# Minibinder changes against a Bacillariophyta fibronectin type-III domain-containing protein

The target was a fibronectin type-III domain-containing protein from Bacillariophyta.

Target sequence: MSASIPAGPKPELIEATETTISVEFKPISSIDKYELEWKQIEHQWDTKPVGSISLSVQGEGKLVTGEAIDLLPGMTYCVRSYCINSDGLKGTPGPELIIDTEQVGCTPKSEKSCGCIIQ

Starting binder sequence: GPDPEEIIRAMLEDLEREGELSEEERREVEEFLREREFTRRFLREPGGESFRDYFRNRVRLARRRGRPIGPHMMSETFQMFIMRRMLEILQ

All structures and changes in binding described here were predicted by computation, not measured.

## D53N/R58V

D53N/R58V left predicted binding about where it was. In binder helix 4, D53 had formed a salt bridge with target K10 while lying near the like-charged target E12. N53 instead hydrogen-bonded to the backbone of target E96 and I98 and packed against I98. V58 gave up the arginine's salt bridge with target D100 and only grazed I99 and D100.

The binder shifted, and new hydrogen bonds may have offset the lost salt bridges. The starting sequence remained the template, the best design so far and the base for the next changes.

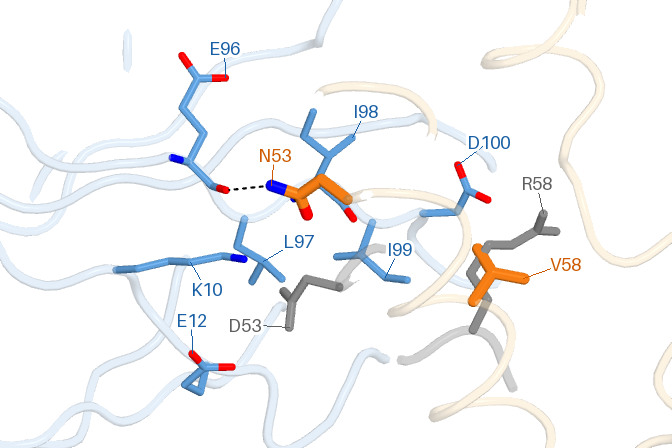
D53N/R58V near target K10, E12, E96, I98 and D100, with old side chains in gray, new ones in orange and target residues in blue. Dashes in these pictures mark polar contacts in a single prediction; some don't hold up in repeat predictions, and the text doesn't count them.

## Q79F/M80Q

The predicted effect of Q79F/M80Q on binding was roughly neutral. Position 79, in binder helix 5, had no lasting target contact with either side chain. Neighboring M80 had packed against target I41 and T76, whereas Q80 only brushed target D100. A new salt bridge from binder R85 to target E96 may have helped make up for that packing. Neither change was kept.

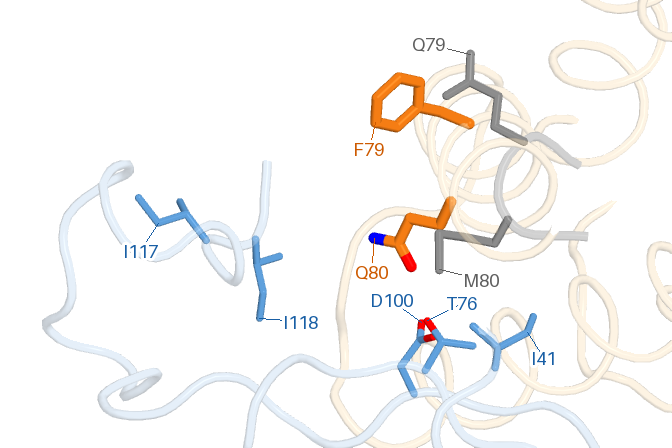
Q79F/M80Q with target I41, T76, D100, I117 and I118.

## E28D/F81Y

According to the prediction, the E28D/F81Y design bound better than the template. Position 28, in binder helix 2, made no consistent target contact before or after. F81, in helix 5, had lightly touched target I98, and Y81 held no steady contact in this model. The contacts did not explain the gain, and neither change could be credited alone. This design became the template.

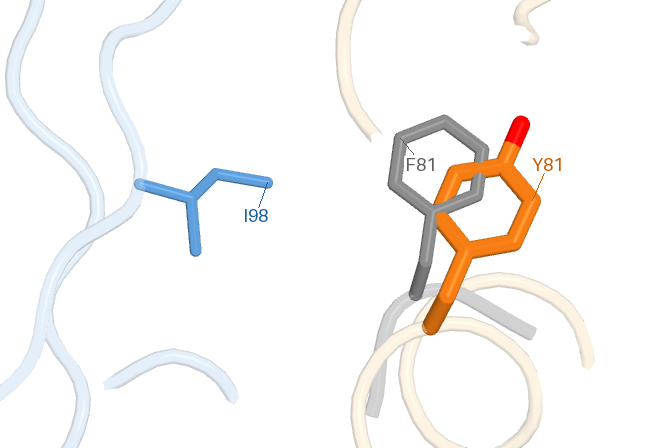
F81Y with target I98.

## E35S/I69L

After E35S/I69L, the binder showed a large loss in predicted affinity. Neither position 35 in helix 2 nor position 69 in a loop engaged the target in either design. The binder nevertheless shifted: its Y54 left target T76, and its D53 approached the like charge of target E12, although its R56 gained a salt bridge to that glutamate. An indirect effect on the binder's shape was possible. Both changes were dropped.

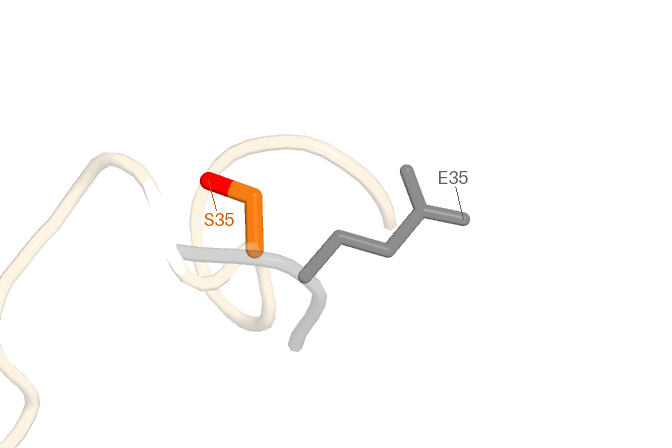
E35S, with the old binder overlaid on the new pose and no target residue near enough to draw.

## L61G/R84H

The modelled interface after L61G/R84H was plausibly far less stable. Binder L61, in helix 4, had packed against target L13 and I99. Binder R84, in helix 5, had rested on target I41 and formed a salt bridge with E96.

The new design could not be placed on the target with confidence. Glycine removes a hydrophobic side chain and tends to destabilize helices, while histidine is shorter than arginine and mostly uncharged, so either could have contributed. The template stayed as it was.

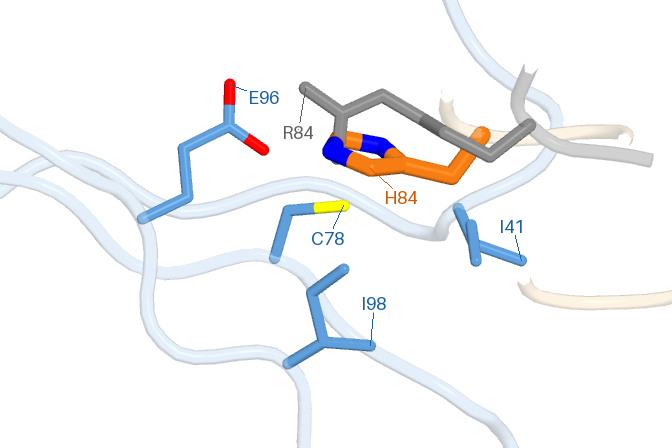
R84H with target I41, C78, E96 and I98.

## N57I/L61I

Relative to the template, N57I/L61I made a much poorer predicted binder. In helix 4, position 57 moved its packing from target L13 to I99, while I61 kept both of these leucine partners. As the pose shifted, binder R64 lost its hydrogen bond to the backbone of target I14 and its salt bridge with E15. Two β-branched side chains a turn apart may have suited this helix poorly despite their hydrophobicity. The changes were not kept.

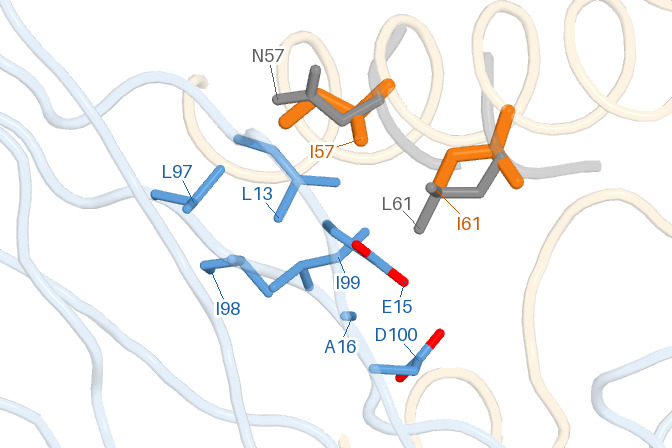
N57I/L61I with target L13, E15, I98, I99 and D100.

## R65Y/L87R

R65Y/L87R greatly weakened predicted binding. R65, in binder helix 4, had formed salt bridges with target E15 and E102, packed against E102 and hydrogen-bonded to the backbone of A16. L87, in binder helix 5, had lain against target E42.

No reliable pose emerged. Tyrosine has no positive charge to pair with the two glutamates, which suggested one cause, though L87R could not be excluded. The template was retained.

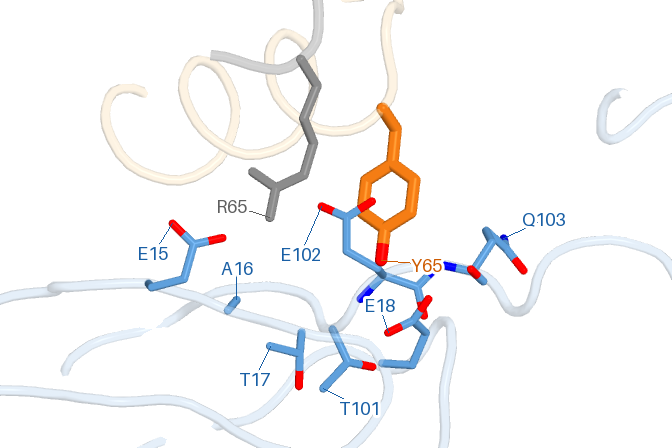
R65Y overlaid on the earlier pose, with target E15, A16, E102 and their neighbors.

## M83W/L87N

The effect of M83W/L87N on computed binding was a large reduction. In binder helix 5, M83 had packed against target I41 and L87 against target E42. In the shifted pose, the bulkier W83 met target I118 instead, and the small, polar N87 had no regular partner. The new packing apparently did not replace the old, and the design was set aside.

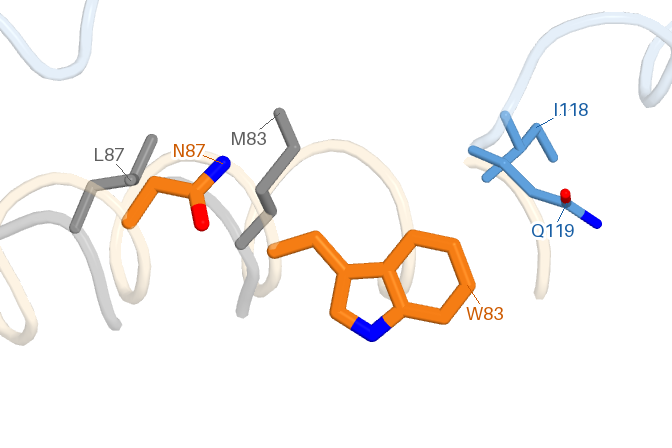
M83W/L87N with target I118 and Q119, the old binder overlaid on the new pose.

## R65N/R67E

The R65N/R67E design was predicted to bind far worse than the template. Binder R65 had paired with target E15 and E102, and R67, in the following binder loop, had also paired with E102. The model could not settle on a binding pose. Replacing two positive charges with a neutral and a negative one probably removed attraction to this acidic patch and added repulsion. Neither change was carried forward.

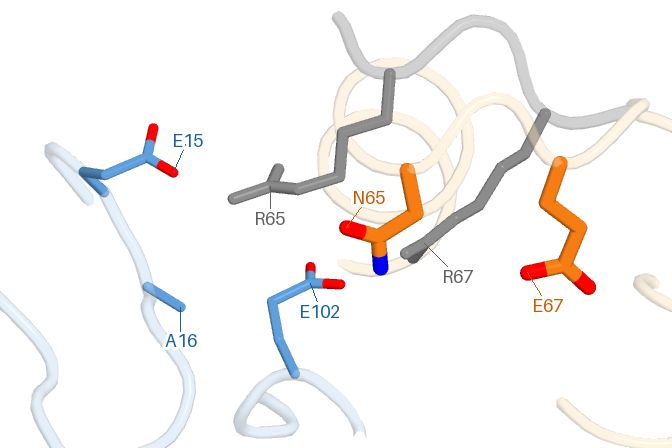
R65N/R67E overlaid on the earlier pose, with target E15, A16 and E102.

## R58Q/M83Q

After R58Q/M83Q, expected affinity fell far below the template's. Binder Q58 packed against target I99 and D100, but offered D100 a hydrogen bond in place of a salt bridge. Binder Q83 lost the methionine's packing on target I41.

The salt bridge had also disappeared in D53N/R58V at no net cost, so its loss was an uncertain explanation. Both designs that replaced M83 lost its contact with target I41, hinting that this packing mattered, though neither isolated it. The template was unchanged.

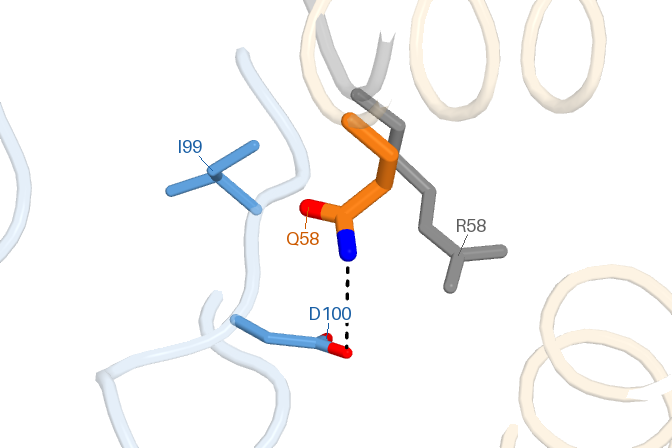
R58Q with target I99 and D100.

## P46R/V59F

With P46R/V59F, the predicted interface was plausibly much more stable. Neither position 46 in binder helix 3 nor position 59 in helix 4 held a target contact before or after, but the pose shifted. Binder S50 and R60 gained hydrogen bonds to the backbone of target E96 and L13, respectively, and binder R58 gained packing on target I99. Binder Y54, R84 and L87 lost their respective packing on target T76, I41 and E42.

Removing a helical proline or adding a larger hydrophobic side chain may have adjusted the fold and seated helix 4 better. The two changes went forward together as the new template.

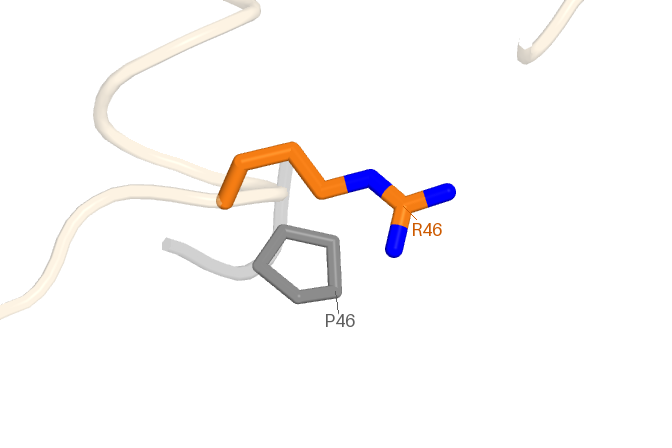
P46R, with the old binder overlaid on the new pose and no target residue within drawing range.

## R65Q/S75A

R65Q/S75A made a far poorer predicted binder than the new template. Binder R65 had still held target E15, A16 and E102, while S75, in a binder loop, had packed against and hydrogen-bonded to target D100. No trustworthy pose was obtained. Glutamine lacks arginine's charge and alanine lacks serine's hydroxyl, so two links to acidic target residues were probably weakened at once. Both changes were discarded.

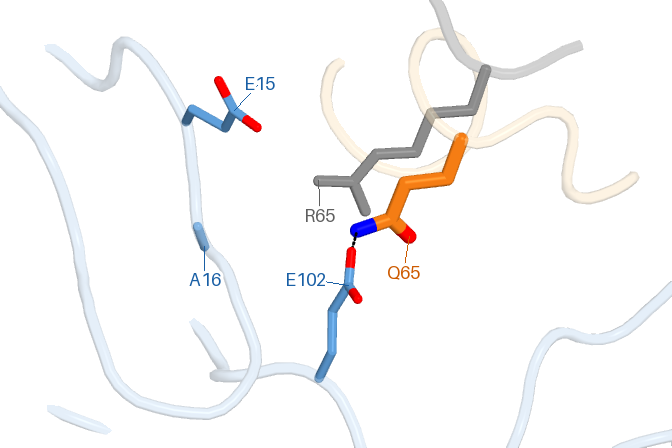
R65Q with target E15, A16 and E102.

## D53W/F78H

D53W/F78H sharply weakened modelled binding. Binder W53 only skimmed target K10, where aspartate had made a salt bridge. In binder helix 5, F78 had packed against target I41, and the more polar H78 had no persistent contact.

The pose shifted, and binder S50 and F51 came off target I98. New contacts, including binder F42 on target I98 and a salt bridge from binder R46 to target E96, apparently did not compensate. The template stood.

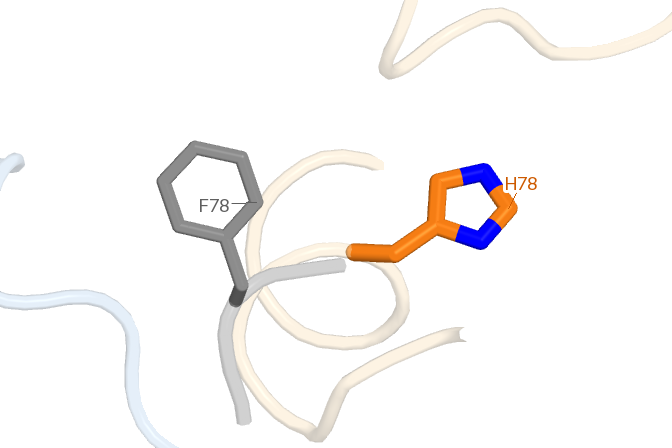
F78H, with the old binder overlaid on the new pose and no target residue close enough to show.

## D28M/D53N

Judged against the template, the effect of D28M/D53N was a steep reduction in predicted binding. Binder D28 had made no steady target contact, D53 had paired with target K10, and the new design had no dependable pose. Because D53N had been tolerated alongside R58V, the lost charge was not a sufficient explanation. It may have mattered more in this template, or D28M may have disturbed helix 2. Neither change was kept.

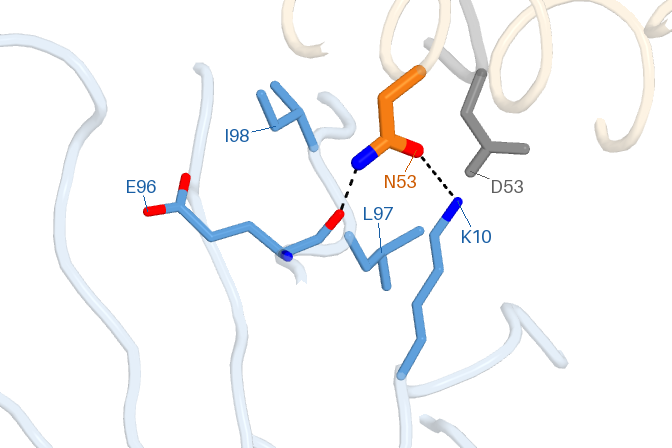
D53N with target K10, E96, L97 and I98.

## R60M/R65V

According to the prediction, R60M/R65V bound much worse than the template. In binder helix 4, M60 lost the arginine's hydrogen bond to the backbone of target L13. The short, nonpolar V65 kept only a glancing contact with target E102. The binder adopted a different pose, plausibly because neither new side chain could supply the polar contacts that had positioned the helix. The template was retained.

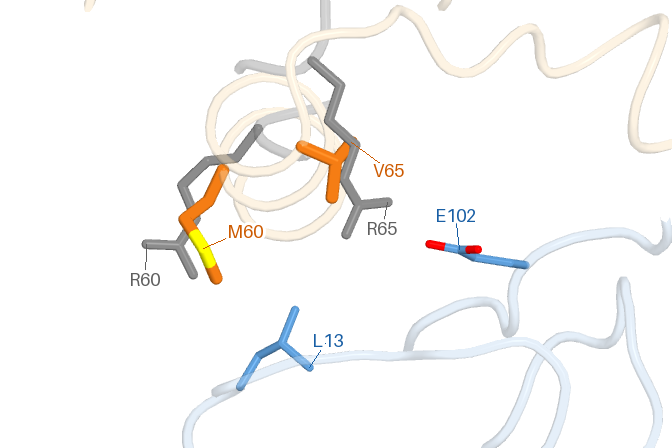
R60M/R65V with target L13 and E102, the old binder overlaid on the new pose.

## R67H/S75A

After R67H/S75A, the binder showed a large loss in computed affinity. H67 scarcely reached target E102, the arginine's salt-bridge partner, and A75 lost the serine's hold on target D100. The pose shifted, bringing binder R84 and R85 onto target I41 and taking binder S50 and F51 off target I98. The two loop contacts may have helped orient the binder, though their contributions were not separated. The changes were dropped.

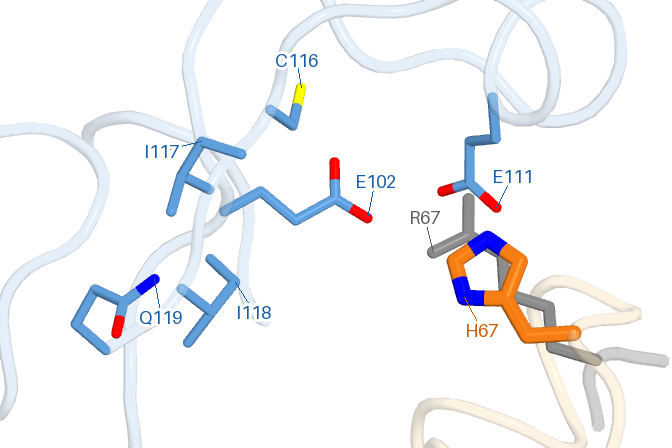
R67H with target E102, E111 and C116 through Q119.

## Final design: E28D/P46R/V59F/F81Y

The best design combined E28D/F81Y with P46R/V59F and was predicted to bind far better than the starting binder.

Final binder sequence: GPDPEEIIRAMLEDLEREGELSEEERRDVEEFLREREFTRRFLRERGGESFRDYFRNRFRLARRRGRPIGPHMMSETFQMYIMRRMLEILQ

Its interface was modelled with confidence. Of the four changed residues, only Y81 made a steady target contact, packing against target I41, so much of the gain was probably indirect.

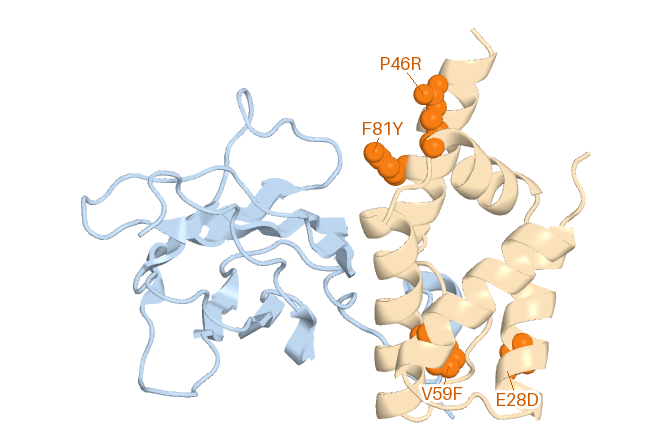
The whole final complex, with the target in pale blue, the binder in pale orange and side chains that differ from the start as orange spheres.

## What the predictions favored against this target

The predictions favored an interface carried by binder helix 4, lying along target strand residues L13 to A16 and I98 to D100. Hydrophobic or aromatic side chains at binder F51, Y54 and L61 covered target L13, I98 and I99, assisted by binder N57. Hydrogen-bonding residues at binder S50, R60 and R64 engaged the target backbone. From helix 5, the aromatic F78 and Y81 covered target I41, while T77 bonded to the backbone of target G74.

Complementary charges surrounded this packing. Binder R64, R65 and R67 met the acidic patch of target E15 and E102. Binder R58, Y54 and S75 offered a positive charge and hydrogen bonds to target D100, and binder D53 paired with target K10.

The most consistent warning was against replacing R65: designs with tyrosine, asparagine, glutamine or valine there all had much weaker predicted binding. The predictions also disfavored designs that removed the charge of R67 or the hydroxyl of S75, put glycine or isoleucine at 61, or replaced F78, M83 or L87. Because changes always came in pairs, these patterns were stronger evidence about whole designs than about any single residue.